Q: The target is a WGR domain-containing protein from Thiotrichaceae, possibly just one domain of it: MIKIWINKKTRRHYTAHFQEDLLGDLILVQSWGSLDSGVGRIQKRLMQNKREGFLAVEAISRTRKKHKYTLINKEAKSGQ
The starting design is an antibody Fv: VH: EVQLVESGGGLIQPGGSLRLSCVVSGFTVSDYHVSWIRQAPGKGLEWVSVIGPDGTTRYADSVKGRFTISRDSSQNTLYLQMNSLRAEDTAVYYCARLNYRSSAWGQGTLVTVSS VL: DIQMTQSPSPLSASVGDRVTITCQASQDISDDLNWYQQKPGKAPKLLIHDASSLQAGVPSRFSGSGSGTDFTFTISSLQPEDIATYYCQQSYSNKYTFGGGTKVEIK

Computed backbone of the complex, before any changes:
């Protein structure tokens, strides 16, 4: 799973996806920044379980919509 | 190599207090969810508590208000402070890293609560 | 909290038998269920995660199935080294819980 939000007015992006590390941990990877520069931020959050991960993405989606971001890319689910 | 080693078990009277330690190696204790699980003699496994990377803690109802999970990143050690101990707290206490798709466990330390 | 109910307990079987252990959750937990094996004097060992996925190095005679509230663990042909207590454990909530365990013995 990867989700990408863009605010066209402010020209900013926000992304979220999951990855699994070598120790079997589920990690939510978030990144955001300006579409006009190569400078942004990345945050990694260790999820205790799959349900916590899905709830976190849902909360991100609500926050992005509140801040006028539009979801622009909803690809096939991540393999993990 | 991931290793978890519990210590601090022993014999204590009801109402007493005891602190268990779990020294971990192969990972940083504050980067992962780490748990205490106990097993009364001849009985099943009971999850006791967890602390996550953000410091959030959870407790089983049977120990809430009496037990406190904590950690010290400088010593790479997980702790369980057990207060107001009861006979039913008698068990082998394991520390474990219970990940999404894997687990690593210590050998356990025995706590006996008896008059 | 989510309660996990295992049956049977205990279970006696002969070498070569098909062994089946069931686990029932008190609520829908999707496929967020693990199976552990514990031999006497040792810490539990994870065999199966997400109801049906075998851990690396686990023999193929072990299998798991189910989703929602009803789950099954099977040893297709019991071997002497499989004498152990088996536990289900839900990973759906942040407060994990284990089933009561099923001690498997050779008769």
């Amino acid at each position: 799973m990867i989700k990408i939000w863009i605010n066209k007015k402010t020209r900013r992006h926000y992304t979220a996806h999951f990855q699994e590390d070598l120790l079997g941990d589920l990690i939510l990877v978030q990144s955001w920044g300006s579409l006009d520069s190569g400078v942004g931020r990345i945050q990694k959050r260790l999820m205790q379980n799959k349900r916590e991960g899905f709830l976190a993405v849902e909360a991100i989606s609500r926050t992005r919509k509140k801040h006028k971001y539009t979801l622009i890319n909803k690809e096939a689910k991540s393999g993990q | 190599e991931v290793q978890l080693v519990e210590s601090g078990g022993g014999l204590i009277q009801p109402g007493g207090s005891l602190r268990l330690s779990c020294v971990v190696s192969g990972f940083t204790v504050s980067d992962y969810h780490v748990s205490w699980i106990r097993q009364a003699p001849g009985k099943g496994l009971e999850w006791v508590s967890v602390i996550g990377p953000d410091g959030t803690t959870r407790y089983a109802d049977s120990v809430k208000g009496r037990f406190t999970i904590s950690r010290d990143s400088s010593q790479n050690t997980l702790y369980l402070q057990m207060n107001s101990l009861r006979a039913e707290d008698t068990a082998v206490y394991y520390c474990a890293r219970l990940n999404y798709r894997s687990s690593a466990w210590g050998q356990g330390t025995l706590v006996t609560v008896s008059s | 909290d989510i309660q996990m109910t295992q049956s049977p307990s205990p279970l006696s079987a002969s070498v070569g038998d098909r062994v089946t252990i069931t686990c029932q959750a008190s609520q829908d937990i999707s496929d967020d269920l693990n199976w552990y094996q514990q031999k006497p004097g040792k810490a539990p060992k994870l065999l199966i995660h997400d109801a049906s996925s075998l851990q690396a190095g686990v023999p193929s005679r072990f299998s798991g199935s189910g989703s929602g509230t009803d789950f099954t663990f099977t040893i297709s042909s019991l071997q002497p080294e499989d004498i152990a207590t088996y536990y289900c454990q839900q990973s759906y909530s942040n407060k994990y819980t284990f089933g009561g365990g099923t001690k498997v013995e050779i008769k």
How does it sit?

A: All structures and outcomes here are predictions, untested by experiment. Numbering is sequential along the heavy chain (HC), light chain (LC) and target.

HC Y32, H33 and P53 gather around target L46. From CDR-H3, HC N99 and Y100 meet target D25, while HC R101 reaches target E20. LC D31, D32 and D50 form salt bridges with target K50, and CDR-L3 hydrogen-bonds to target Q48, N49 and R51.

Q: What does R to W at HC position 101 do?

A: It ranks worse. Arginine forms a salt bridge with target E20 and a backbone hydrogen bond with G24. Tryptophan cannot supply the charge, and the variant has no reliable placement on the target.

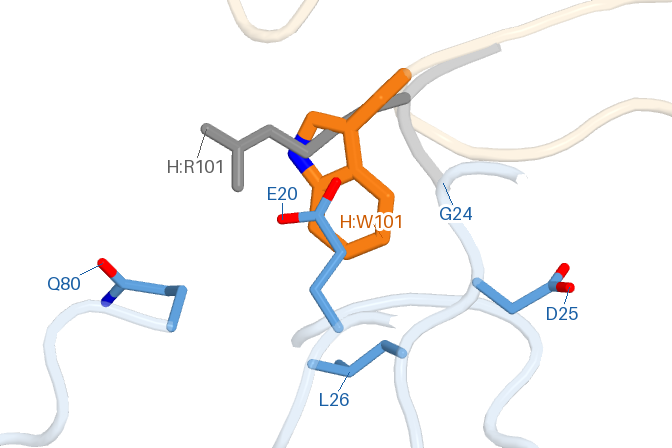
HC R101W overlaid on the earlier pose near target E20 and G24, with the old side chain gray, the new one orange and target residues blue. The close-ups each come from a single predicted structure, whose polar contacts are dashed; a bond that most other predictions lack is treated as absent in the text.

Q: And S to A at HC position 102?

A: Predicted binding is reduced. Serine only grazes target L23 and G24, yet with alanine the docking becomes uncertain. The hydroxyl may help shape CDR-H3, though such faint contacts cannot establish that.

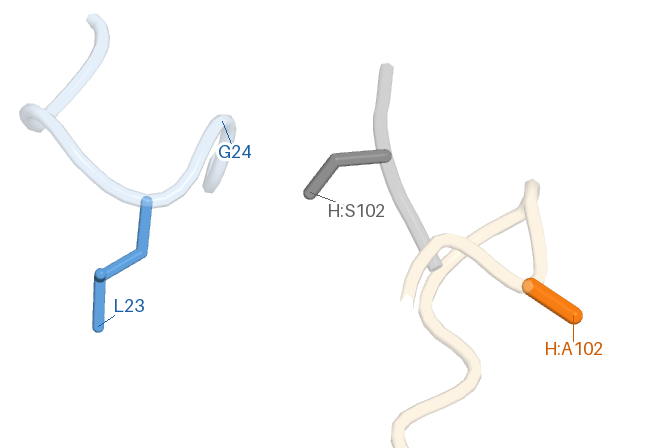
HC S102A overlaid on the earlier pose beside target L23 and G24.

Q: How about R to N at HC position 101?

A: This is a poorer predicted binder, with no dependable pose. Asparagine is polar, but short and neutral. Together with tryptophan, it suggests that target E20 needs a long, positive partner.

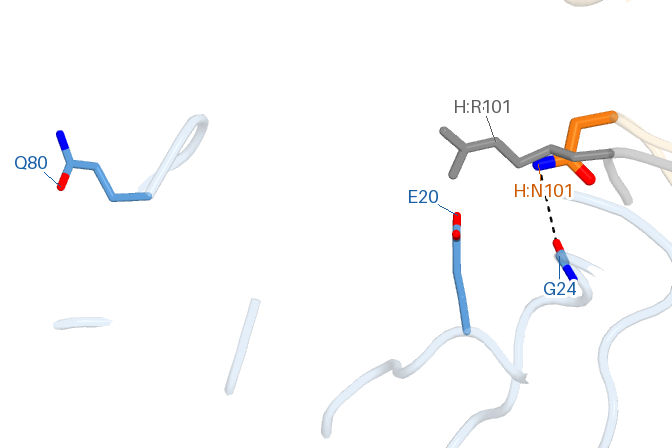
HC R101N with target E20, G24 and Q80.

Q: What comes of D to N at LC position 50?

A: Predicted binding is essentially unchanged, so the starting design stays. The salt bridge to target K50 fades to a light touch, while HC contacts around target L26 and L46 shift. LC D31 and D32 probably satisfy the lysine well enough.

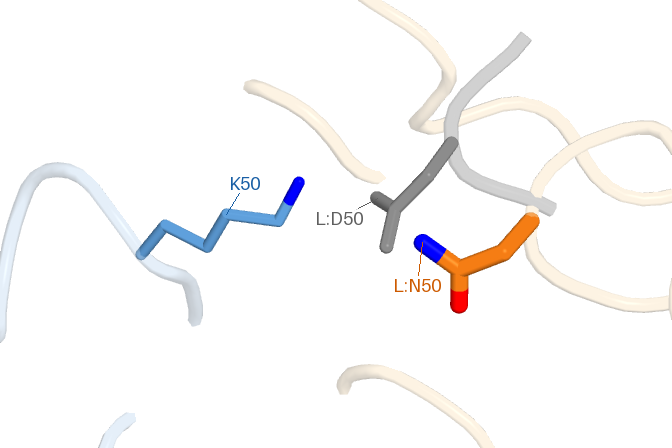
LC D50N beside target K50.

Q: What about Y to D at HC position 32?

A: It is predicted to be damaging. The CDR-H1 tyrosine lies against target L23, D25 and L46, whereas the aspartate variant cannot be placed with confidence. A short acid plausibly covers the leucines poorly and repels target D25.

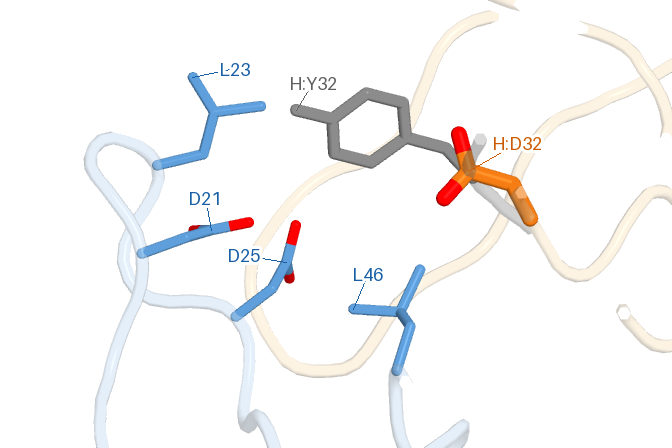
HC Y32D with target D21, L23, D25 and L46.

Q: How does H to F at HC position 33 fare?

A: It ranks better and becomes the best design so far. Histidine contacts target L46 and Q48; phenylalanine keeps those and adds M47. A nonpolar ring likely suits this partly greasy stretch, where a target strand runs into a loop.

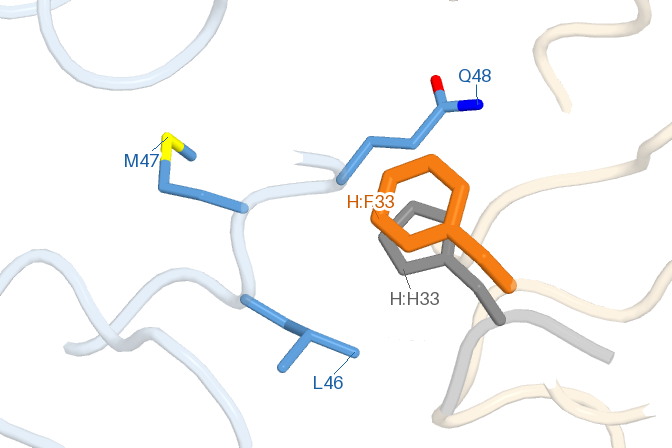
HC H33F with target L46, M47 and Q48.

Q: And F to P at that same HC position 33?

A: The result is a large predicted loss, and no trustworthy pose emerges. Proline lacks the broad ring that covers target L46, M47 and Q48, and may also distort CDR-H1. Phenylalanine stays.

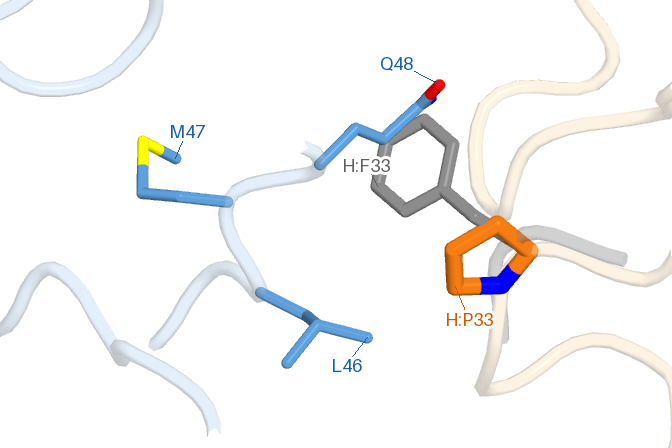
HC F33P with target L46, M47 and Q48.

Q: What happens with S to T at HC position 102?

A: It is predicted to be tolerated, without displacing serine. Serine brushes target L23, G24 and D25, while threonine rests more fully on L23. Unlike alanine, it retains a hydroxyl, which may be what matters.

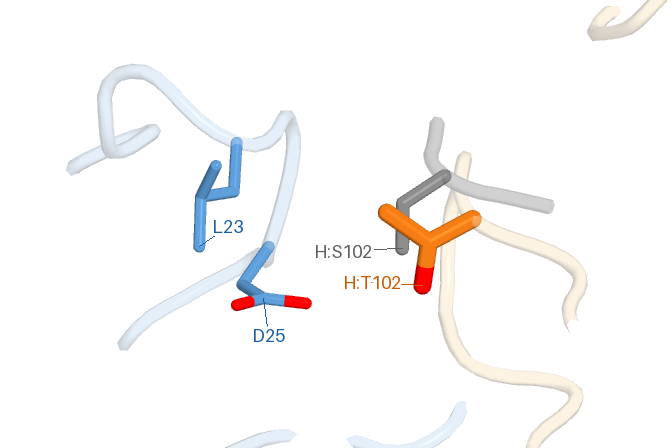
HC S102T near target L23 and D25.

Q: What does Y to L at HC position 100 do?

A: Predicted binding is improved, and leucine joins HC F33 in the best design so far. Tyrosine lies against target D25, L26 and K50. Leucine contacts D25 and N49, and its backbone hydrogen-bonds to D25.

Nearby, HC R97 gains contact with target L23, and HC N99 with L23 and D25. HC Y32 leaves target D25, and HC R101 loses its E20 packing and G24 backbone bond. The smaller side chain seems to let the loop reseat favorably.

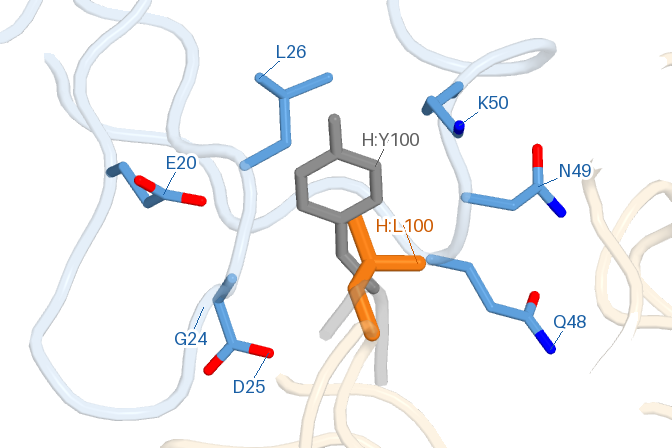
HC Y100L among target D25, L26, N49 and K50.

Q: How about Y to L at LC position 92?

A: That ranks worse. Both residues lie against target R51 and make a backbone hydrogen bond to N49, so the contacts do not explain the difference. An aromatic face may suit arginine's flat, charged group better.

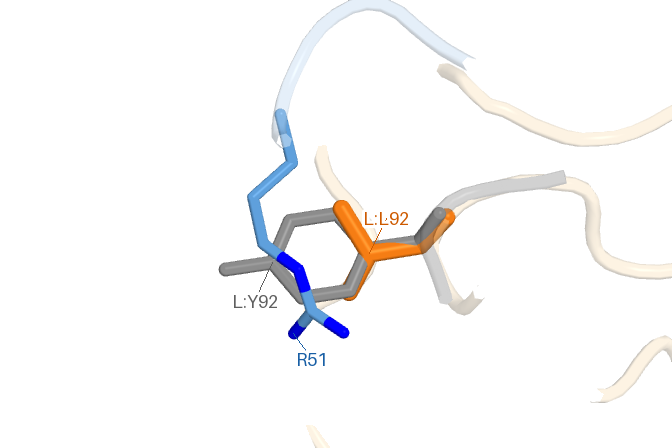
LC Y92L beside target R51.

Q: And S to P at LC position 91?

A: The ranking holds about level, and serine is retained. Either residue only skims target N49. Elsewhere, a hydrogen bond from HC S102 to the backbone of target L23 disappears, at no evident cost.

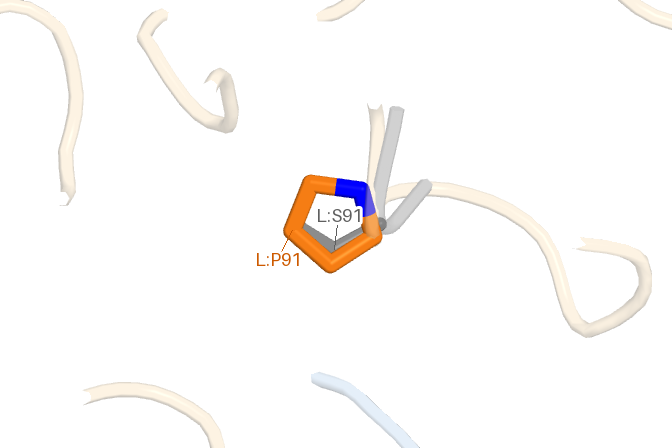
LC S91P, with no target residue close enough to be drawn.

Q: What comes of Y to M at HC position 32?

A: Predicted binding is much the same, so tyrosine stays. It now contacts just target L23, as does methionine, suggesting that nonpolar bulk suffices. HC L100 also gains contact with target G24, and HC S102 loses its bond to L23.

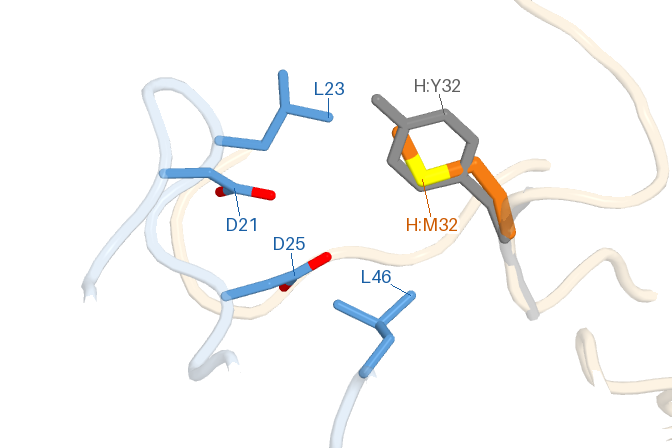
HC Y32M with target D21, L23, D25 and L46.

Q: What about N to K at HC position 99?

A: This brings a predicted loss. Both residues contact target L23 and D25, and lysine turns the hydrogen bond with D25 into a salt bridge. CDR-L3 gains contacts with target Q48, N49 and E52, but HC Y32, R97 and S102 all lose their hold on target L23. The longer side chain may crowd that spot, outweighing the charge pair.

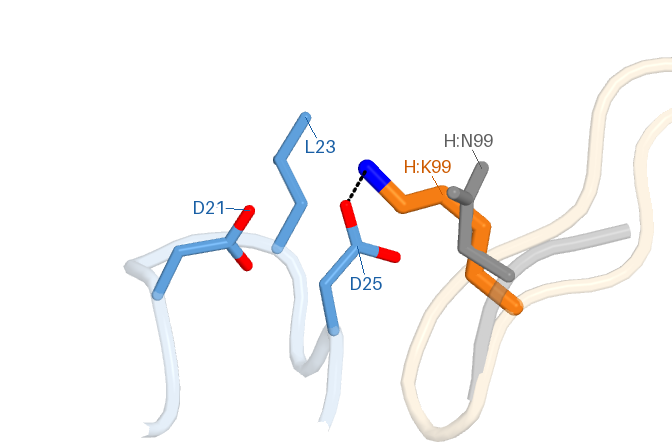
HC N99K with target D21, L23 and D25.

Q: And N to G at HC position 99?

A: Glycine gives a predicted gain and is carried into the best design so far. It gives up asparagine's hydrogen bond and packing, scarcely reaching target D25. HC L100 gains contact with target K50, LC N94 reaches E52, and LC S91 replaces LC Y92 in bonding to N49. HC R97 and S102 let go of target L23.

The lysine variant shares several of these shifts, so they cannot be the whole explanation. Extra room or backbone freedom in CDR-H3 is a likelier reason.

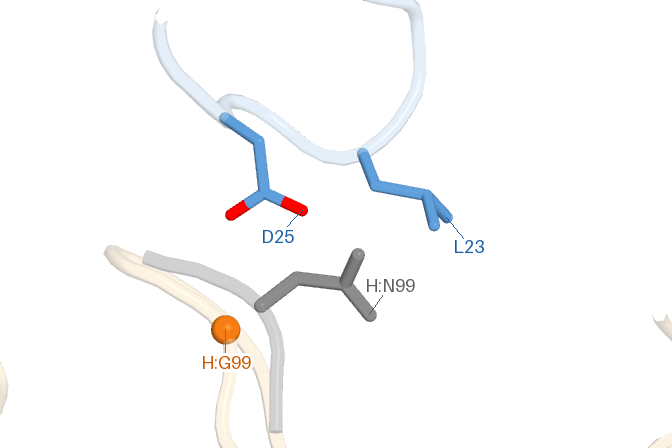
HC N99G near target L23 and D25.

Q: How does Y to G at HC position 32 fare?

A: It ranks far worse. The contact with target L23 vanishes, leaving a faint touch on L46. HC R97 gains a salt bridge to target D25, and HC S102 and LC Y92 recover their hydrogen bonds. However, LC S91, N94 and Y96 lose contacts with target N49, E52 and Q48, respectively. As with aspartate, removing nonpolar bulk appears costly.

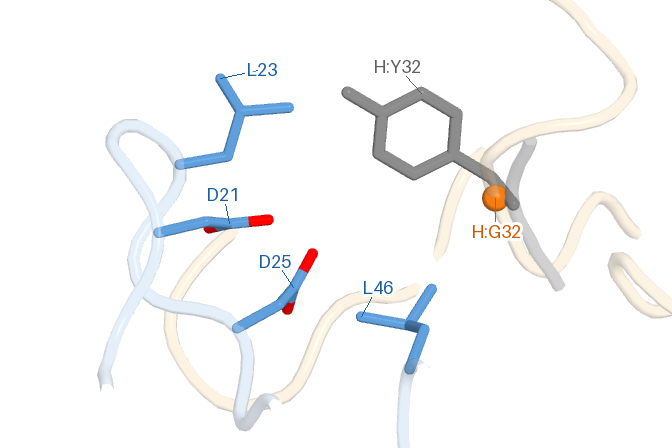
HC Y32G with target D21, L23, D25 and L46.

Q: What does F to H at HC position 33 do in this background?

A: It is a poorer predicted binder. Histidine now reaches target L46, M47 and Q48 just as phenylalanine does, although LC N94 loses contact with E52. Phenylalanine's advantage therefore seems to come from its nonpolar character more than from simply reaching M47.

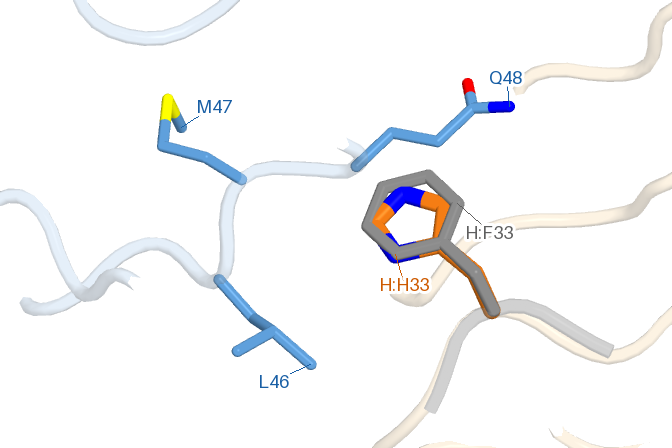
HC F33H with target L46, M47 and Q48.

Q: Which design comes out best overall?

A: The one with H to F at HC position 33, Y to L at HC position 100 and N to G at HC position 99. It ranks far better than the start, with a confidently predicted interface: VH: EVQLVESGGGLIQPGGSLRLSCVVSGFTVSDYFVSWIRQAPGKGLEWVSVIGPDGTTRYADSVKGRFTISRDSSQNTLYLQMNSLRAEDTAVYYCARLGLRSSAWGQGTLVTVSS VL: DIQMTQSPSPLSASVGDRVTITCQASQDISDDLNWYQQKPGKAPKLLIHDASSLQAGVPSRFSGSGSGTDFTFTISSLQPEDIATYYCQQSYSNKYTFGGGTKVEIK

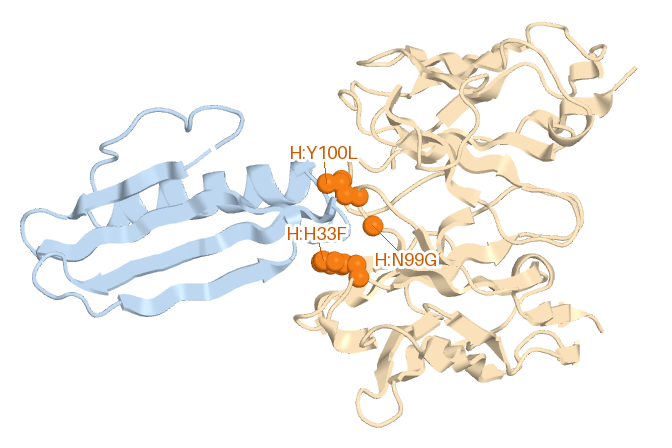
The whole final complex, with the target pale blue, the binder pale orange and side chains that differ from the start as orange spheres.

Q: What does this target want from a binder?

A: The predictions favor nonpolar cover for its exposed leucines: tyrosine or methionine at HC 32 against target L23, and phenylalanine at HC 33 over target L46 to Q48. In CDR-H3, they favor glycine at 99, leucine at 100 against target D25, L26, N49 and K50, arginine at 101 for target E20, and a small hydroxyl side chain at 102.

On the LC, they favor tyrosine at 92 against target R51. Aspartates meet target K50, though the one at LC 50 can be neutralized. CDR-L3 hydrogen bonds to target Q48 and N49 complete the modelled interface.

The changes to avoid are glycine or aspartate at HC 32, proline or histidine at HC 33, lysine at HC 99, loss of the charge at HC 101 or the hydroxyl at HC 102, and leucine at LC 92. Here, a new salt bridge does not by itself make a better predicted binder.